The target is ribosome maturation factor RimP from Alphaproteobacteria.

Target sequence: MREPFGPNFVKSFIELEKTIETFITSSLDGLGYELVRAKVLGPSGGLLQIMCERKSREMMAIEDCVTISNEISGVLIGERLLPKDWRLEVSSPGVDRPLVKPSDYDRFKGHEISLEVEVFSKKKKPVKGKLLGISGNLVKLFMDGETFELDITTIKKANLVVDGLMGDSGK

Starting binder: MKEIVVKFKVEPIVIEAKDLKELKEELKKLGLFKSTGYPDVKYEIEVKDNKIRFTAIIYIATKEFYEKQ

Co-folded model of the target and the binder:
């Protein structure tokens, strides 16, 4: 065999993640959930992590995770995308929710975010600031009294920052 | 004289359980739904070999005081 895999081979965890998203997105949408992130981890890709939220933006309950896990297992059964002993983790977002899609950068403007930015082909730089939004591929941040623009393709990791609720007197 | 700096620190409380009933009982014992701001809870399940493990991660915000030089 000249190729490592058959006609539908997957060369990287990133490609496998995209394939899995293809299989599950419609089913999750039909149940009222939105996929936040799919990650394949482990030495041979034996861990599938799925993060979802309600399309209504209401807080998730643990029962949502159970419902989602049953759907994903049912959709992926028999597809042979993952090793025999694969594990499934399903979670709601935490306070440090990842920003993955371009639309996340519009949705969470006004929030403090932390980024990992690749400034050279092999160097990653941590960046933290207030998200001002996105225009085209340019993410705008406010930090140290100045506005900065970053190409979204240079952002390797992005999360909401969990600290910063000083002086909240909502009681 | 040194300045006092106030920082806002978030530390997680992690609850693991083998079924939903146990998880809900542990959450009720903590009574952590309203504190400094609104606590956020991340729910997670792990499915392996037809067994489910349940986890709740509760983020509690606390103030810390530091002497700045």

All structures and binding outcomes here are computational predictions, and none has been measured.

## Variant 1: E46P + K63M

Binder Glu46, in strand 2, forms a salt bridge with target Arg87 and lies against the like-charged Glu89. Binder Lys63 has no regular target contact. The complex bearing E46P + K63M is likely much looser than with the starting binder, which remains the working design. No reliable binding geometry emerges. Proline probably both removes the salt bridge and distorts a strand that pairs with the target's backbone.

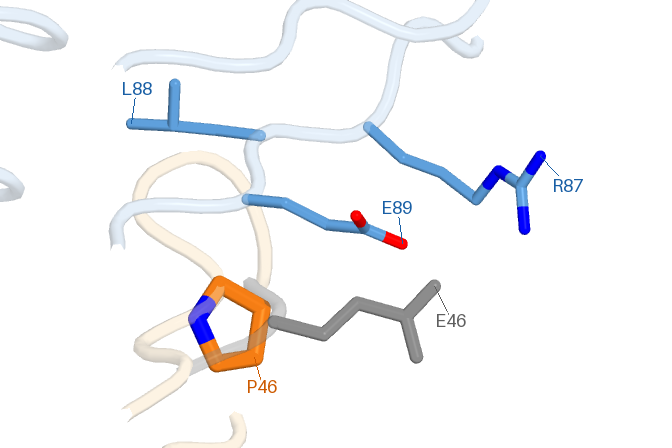
E46P overlaid on the working design's pose near target Arg87 and Glu89, with the old side chain gray, the new one orange and target residues blue. Each close-up shows one of several predicted models, with close polar atoms joined by dashes; a bond that most other predictions lack is treated as absent in the text.

## Variant 2: K42E + Y59W

Binder Lys42 rests against target Pro93 and Gly94, and binder Tyr59, in strand 3, against Val95. With K42E + Y59W in place, predicted binding falls sharply. The binder's placement is uncertain, so either the reversed charge or the larger ring could be responsible.

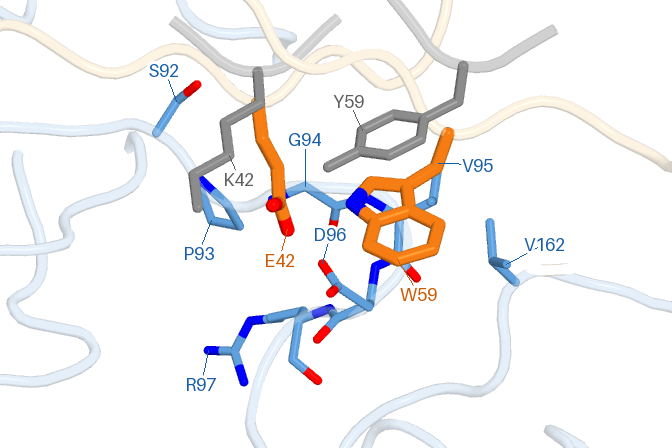
K42E + Y59W overlaid on the working design's pose beside target Pro93, Gly94 and Val95.

## Variant 3: D40L + K48L + Y59G

Binder Asp40 and Tyr59 both touch target Val95, while binder Lys48 lies against the like-charged Arg87. Together, D40L + K48L + Y59G are predicted to strongly disfavor binding. The model settles on no clear complex. Glycine may cost both the ring's cover of Val95 and some strand stability.

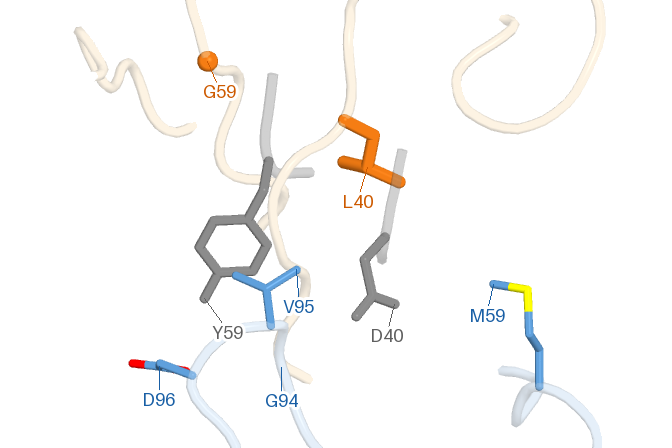
D40L and Y59G overlaid on the working design's pose near target Met59 and Val95.

## Variant 4: K42H + K48R

Binder Lys42 meets target Pro93 and Gly94, and Lys48, further along strand 2, meets target Arg87. Under K42H + K48R, the interface is expected to become much weaker. No dependable contacts show why, although arginine would keep a positive charge beside Arg87.

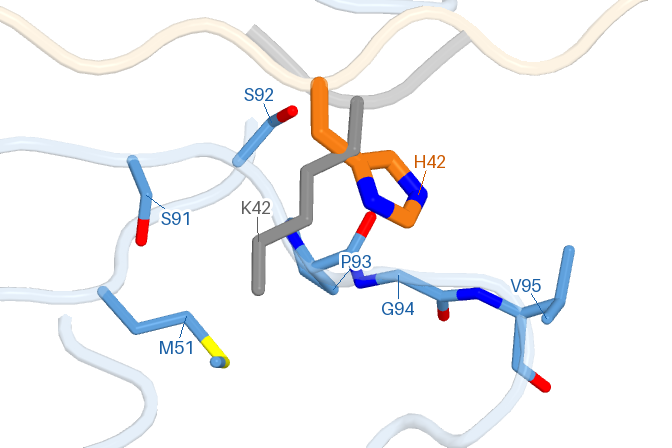
K42H beside target Ser92, Pro93 and Gly94.

## Variant 5: K48D + Y59R

Binder Lys48 adjoins target Arg87, and binder Tyr59 covers target Val95. The complex bearing K48D + Y59R is likely looser than with the working design. Its geometry is unresolved. Aspartate could in principle attract Arg87, but any benefit may be outweighed by its poor fit in strands or by a charged arginine beside nonpolar Val95.

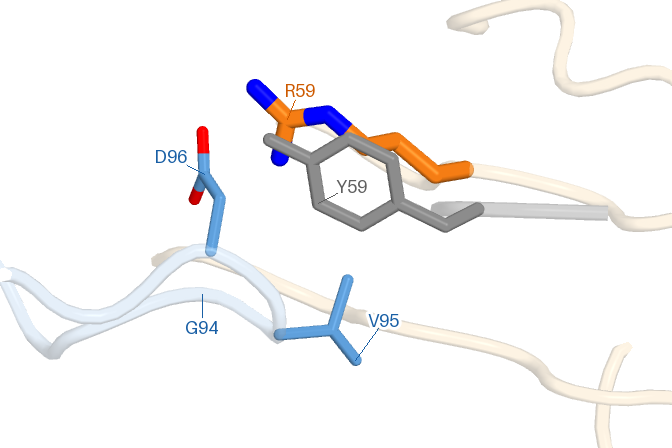
Y59R near target Gly94, Val95 and Asp96.

## Variant 6: K48G + F54I

Binder Lys48 touches target Arg87, and binder Phe54, in strand 3, sits against Ile62 and Val66 of a target helix. With K48G + F54I in place, computed binding drops steeply. The binder finds no well-defined position. Isoleucine may fall short of the helix, and glycine may loosen strand 2.

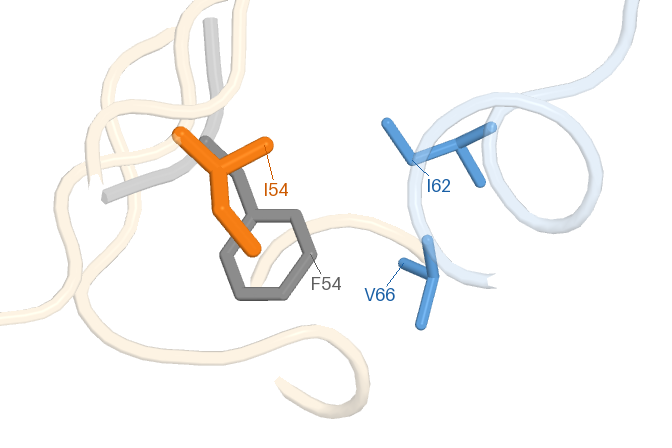
F54I facing target Ile62 and Val66.

## Variant 7: L23I + E46D

Binder Leu23, in helix 1, contacts target Ile62, and binder Glu46 pairs with target Arg87. L23I + E46D is predicted to disfavor binding heavily. No trustworthy complex is obtained. Both mutations look conservative, yet aspartate shortens the reach toward Arg87, and isoleucine's branching near the backbone suits helices less well.

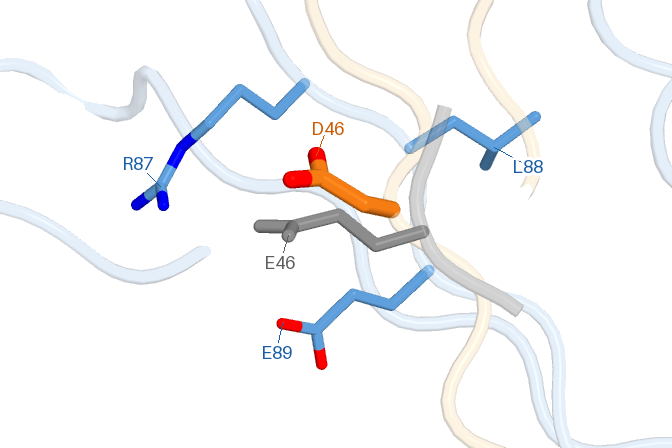
E46D overlaid on the working design's pose beside target Arg87, Leu88 and Glu89.

## Variant 8: F8M + K42Y

Binder Phe8, in strand 1, touches target Met166, and binder Lys42 lies along target Pro93 and Gly94. Under F8M + K42Y, the modelled interface becomes weaker. The docking is too uncertain to tell whether losing one ring or adding the other matters more.

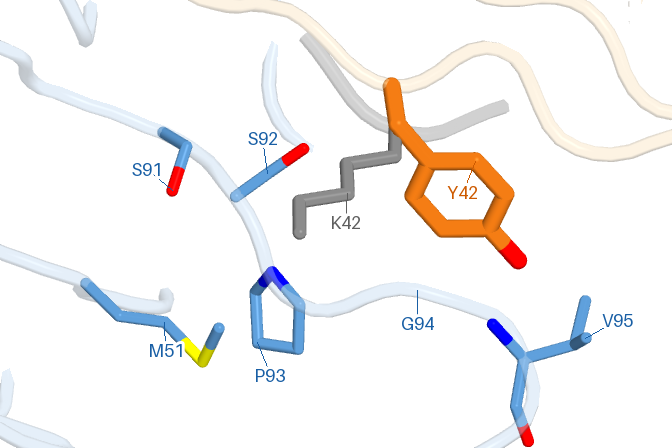
K42Y near target Ser92, Pro93 and Gly94.

## Variant 9: F54L + Y59H

Binder Phe54 contacts target Ile62 and Val66, and binder Tyr59 contacts target Val95. The complex bearing F54L + Y59H is likely far looser than with the working design. It has no reliable arrangement. Both replacements are smaller and may cover these nonpolar residues less well.

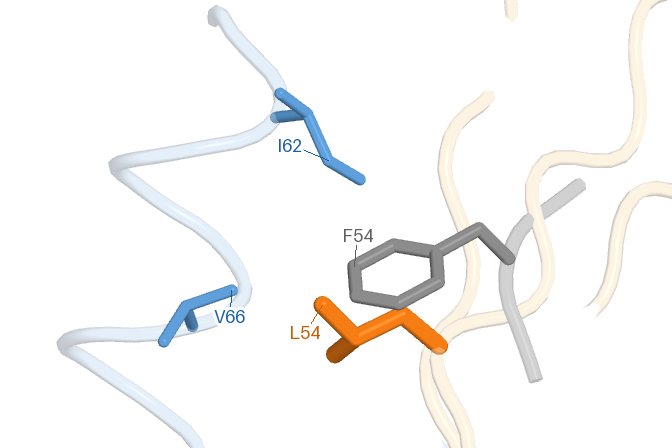
F54L opposite target Ile62 and Val66.

## Variant 10: F8Y + K34V + K42Q

Binder Phe8 touches target Met166, Lys34 sits in a binder loop without lasting target contact, and binder Lys42 lies against target Pro93 and Gly94. With F8Y + K34V + K42Q in place, predicted binding rises, and this becomes the working design.

Gln42 keeps the lysine's contacts and adds a hydrogen bond to the backbone of target Ser92. Tyr8 only grazes target Asp163 and Gly164, and Val34 still has no regular partner. The new bond is a plausible source of the gain, since a slender, neutral amide suits exposed backbone, but the mutations are not tested separately.

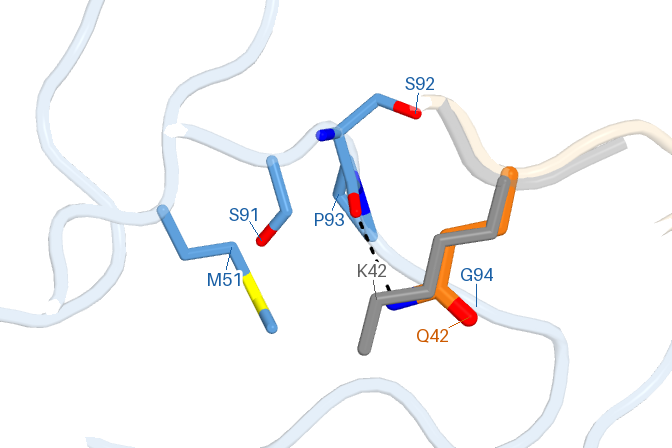
K42Q beside target Ser92, Pro93 and Gly94.

## Variant 11: I45V + V47I

Binder Ile45 touches target Ile62, Cys65, Val66 and Ser69 and forms a backbone hydrogen bond with Val90. Binder Val47 bonds likewise to target Leu88. I45V + V47I within the binding strand is predicted to favor binding, and both mutations are carried forward.

The backbone bonds persist. Val45 keeps only Cys65 and Val66 as packing partners, while Ile47 reaches target Trp86 and Leu88. Elsewhere, binder Lys48 comes close to the like-charged Arg87, and binder Leu20 loses touch with target Glu63. Shifting bulk along the strand may improve the fit while preserving the branched side chains that strands favor.

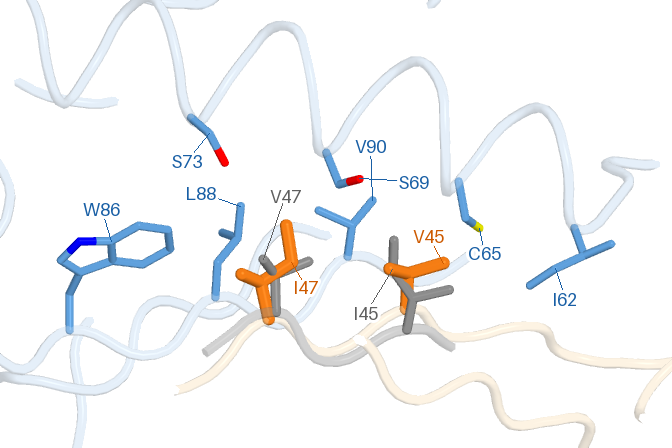
I45V + V47I among target Ile62, Cys65, Ser69, Trp86, Leu88 and Val90.

## Variant 12: L23M + Y43A + K48R

Binder Leu23 touches target Ile62, and binder Lys48 touches Arg87. Binder Tyr43 lies across target Met60, Ala61 and Ile62, with its backbone bonded to Ser92. Under L23M + Y43A + K48R, the interface is expected to weaken greatly. No clear bound structure results. Losing the tyrosine ring is a likely contributor, although K48R also appears in variant 4.

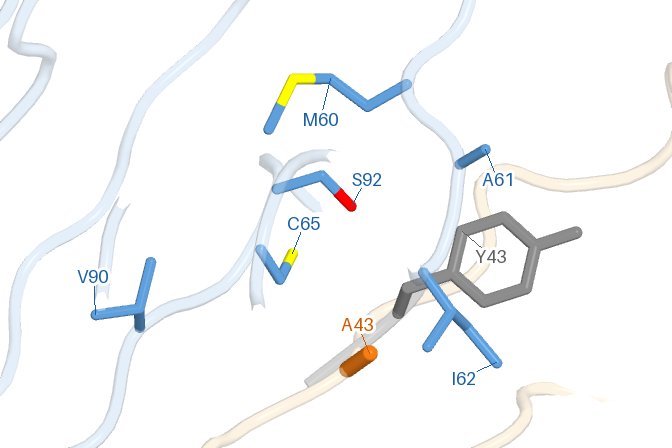
Y43A near target Met60, Ala61, Ile62 and Ser92.

## Variant 13: K9I + L20N

In the working design, binder Lys9 touches target Met166, and binder Leu20, in helix 1, touches target Ile62. The complex bearing K9I + L20N is likely much looser. The binder cannot be placed reliably. Polar asparagine probably makes a poor neighbor for Ile62 and may also destabilize the binder's helix.

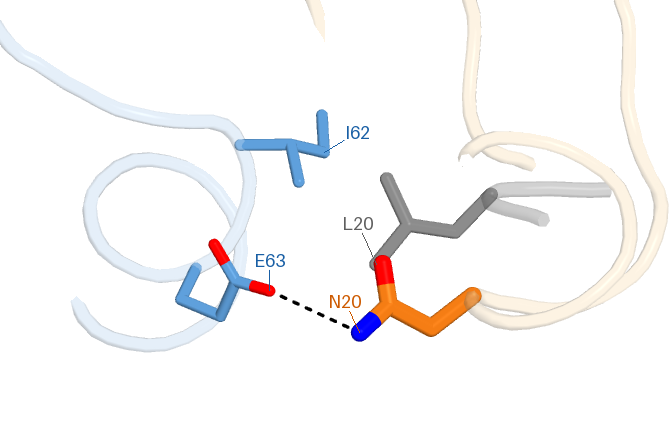
L20N near target Ile62 and Glu63.

## Variant 14: E44D + K48R

Binder Glu44 lies against target Ser91 and the like-charged Glu89, and binder Lys48 against Arg87. With E44D + K48R in place, modelled binding falls a long way. The complex is poorly defined. Neither mutation relieves its charge repulsion, and aspartate is a weaker strand former than glutamate.

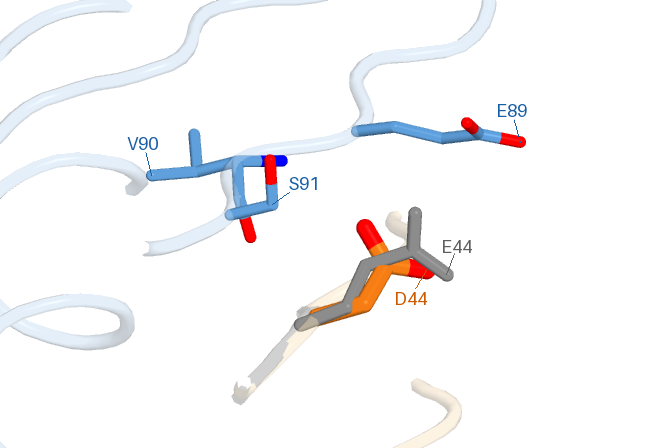
E44D beside target Glu89, Val90 and Ser91.

## Variant 15: Q42M + Y43L + V45L

Binder Gln42 hydrogen-bonds to target Ser92, Tyr43 covers target Met60 through Ile62, and Val45 meets target Cys65 and Val66. Q42M + Y43L + V45L is predicted to strongly disfavor binding. No dependable geometry remains. The variant gives up an amide, a ring and a strand-favoring valine at once, and any of these losses could matter.

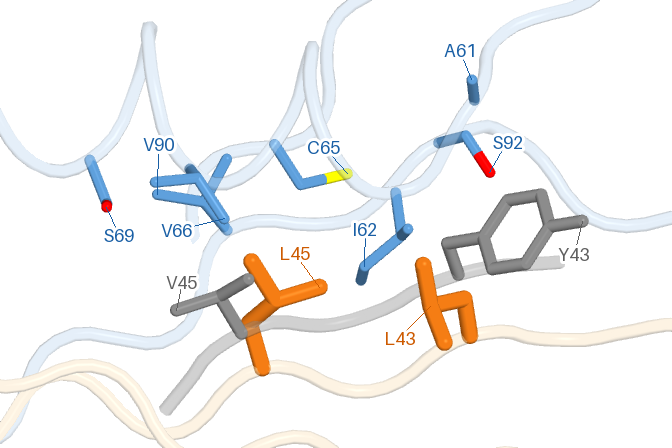
Y43L and V45L overlaid on the working design's pose near target Ile62, Cys65, Val66 and Ser92.

## Variant 16: T36V + E44I

Binder Thr36, in a loop, has no persistent target contact, and binder Glu44 lies against target Glu89 and Ser91. Under T36V + E44I, the interface is expected to become stronger, making this the working design.

Ile44 touches the same residues without the repulsion, and Val36 brushes target Met60 and Ala61. Binder Val34 and Val45 now reach target Ile62, and binder Pro39 reaches Met59. Binder Lys24 loses its salt bridge to target Glu63, and Ile47 loses its packing against Trp86 and Leu88. Charge relief, a steadier strand and a closer loop may all contribute.

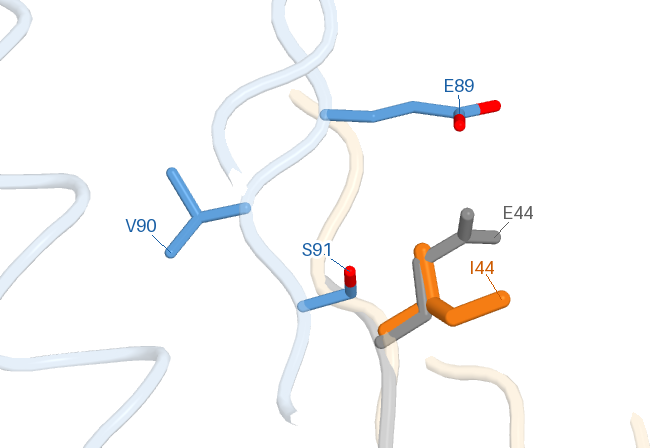
E44I beside target Glu89, Val90 and Ser91.

## Variant 17: K7R + E46K

Binder Lys7 has no regular target contact. Binder Glu46 touches target Glu89 and forms the salt bridge with Arg87. The complex bearing K7R + E46K is likely looser than with the working design.

Arg7 finds no partner either, and Lys46 touches only Glu89. The binder also loses the contacts of Val34 with target Ile62 and Ile44 with Glu89, plus a hydrogen bond from Lys48 to the backbone of target Asp85. The Lys24 salt bridge and Ile47's packing against Leu88 return. Pairing with Arg87 appears to matter more than avoiding Glu89's charge.

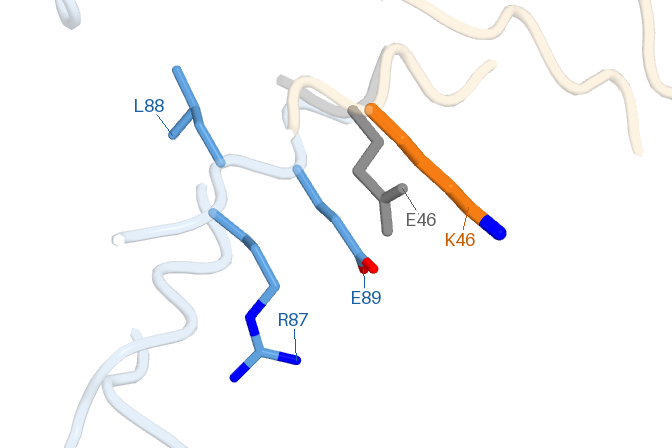
E46K near target Arg87, Leu88 and Glu89.

## Variant 18: V10I + Y43F + E46K

Binder Val10 touches target Gly164 and Leu165 and forms backbone hydrogen bonds with Gly164 and Met166. Binder Tyr43 covers target Met60 through Ile62, and Glu46 pairs with target Arg87. With V10I + Y43F + E46K in place, predicted binding falls.

Ile10 keeps the packing but loses the backbone bonds. Phe43 stays bonded to Ser92 but no longer reaches Met60. Lys46 again gives up the salt bridge, and the same contacts of binder Val34, Ile44 and Lys48 disappear, suggesting that E46K drives those shared changes.

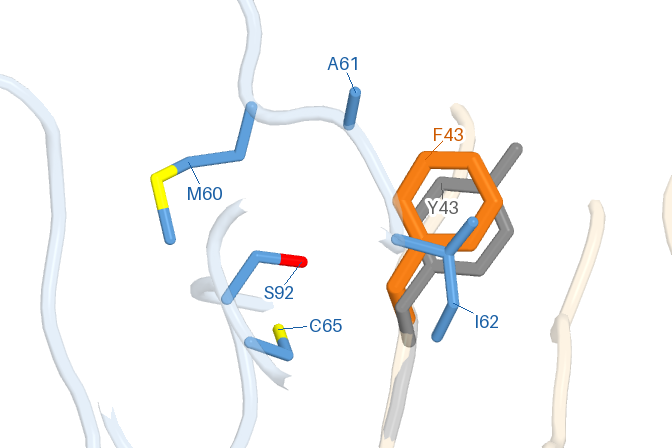
Y43F near target Met60, Ala61, Ile62 and Ser92.

## What the target wants

The best design is variant 16, carrying F8Y + K34V + T36V + K42Q + E44I + I45V + V47I. It is predicted to bind far better than the starting binder, with a confidently modelled interface.

Final binder: MKEIVVKYKVEPIVIEAKDLKELKEELKKLGLFVSVGYPDVQYIVEIKDNKIRFTAIIYIATKEFYEKQ

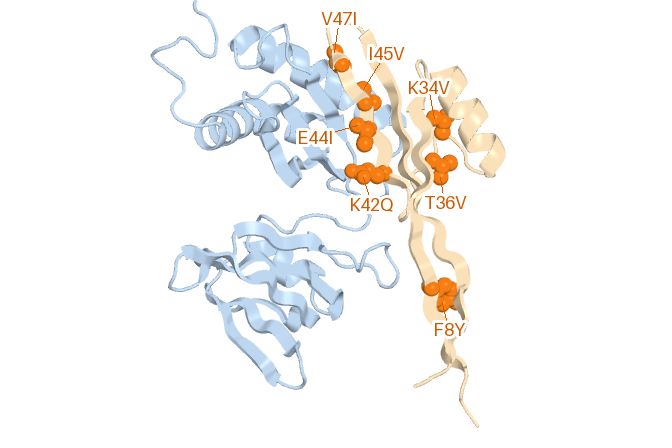
The final complex, with the target pale blue, the binder pale orange and side chains that differ from the start as orange spheres.

The predictions favor a binder strand that pairs with the target's backbone, with binder positions 43, 45 and 47 bonded to target Ser92, Val90 and Leu88. These positions suit tyrosine, valine and isoleucine respectively. Between them, the preferred binder residues are a neutral, branched Ile44 beside target Glu89 and an acidic Glu46 long enough to reach Arg87. At the strand's ends, Gln42 and Lys48 hydrogen-bond to the backbone of target Ser92 and Asp85.

The models also favor nonpolar cover for target Ile62, supplied by binder Leu20, Leu23, Val34, Tyr43, Val45 and Phe54. Binder Tyr59 covers target Val95 and Leu165, while Val10 holds the backbone of target Gly164 and Met166.

The predictions argue against proline, glycine or aspartate in the pairing strand, a positive charge at binder position 46, a polar residue at 20, and giving up the aromatic side chains at 43, 54 and 59. Every variant that replaces Lys48 also fares worse, despite its like-charged neighbor. Because all mutations are tried in combination, each single-position preference remains an inference.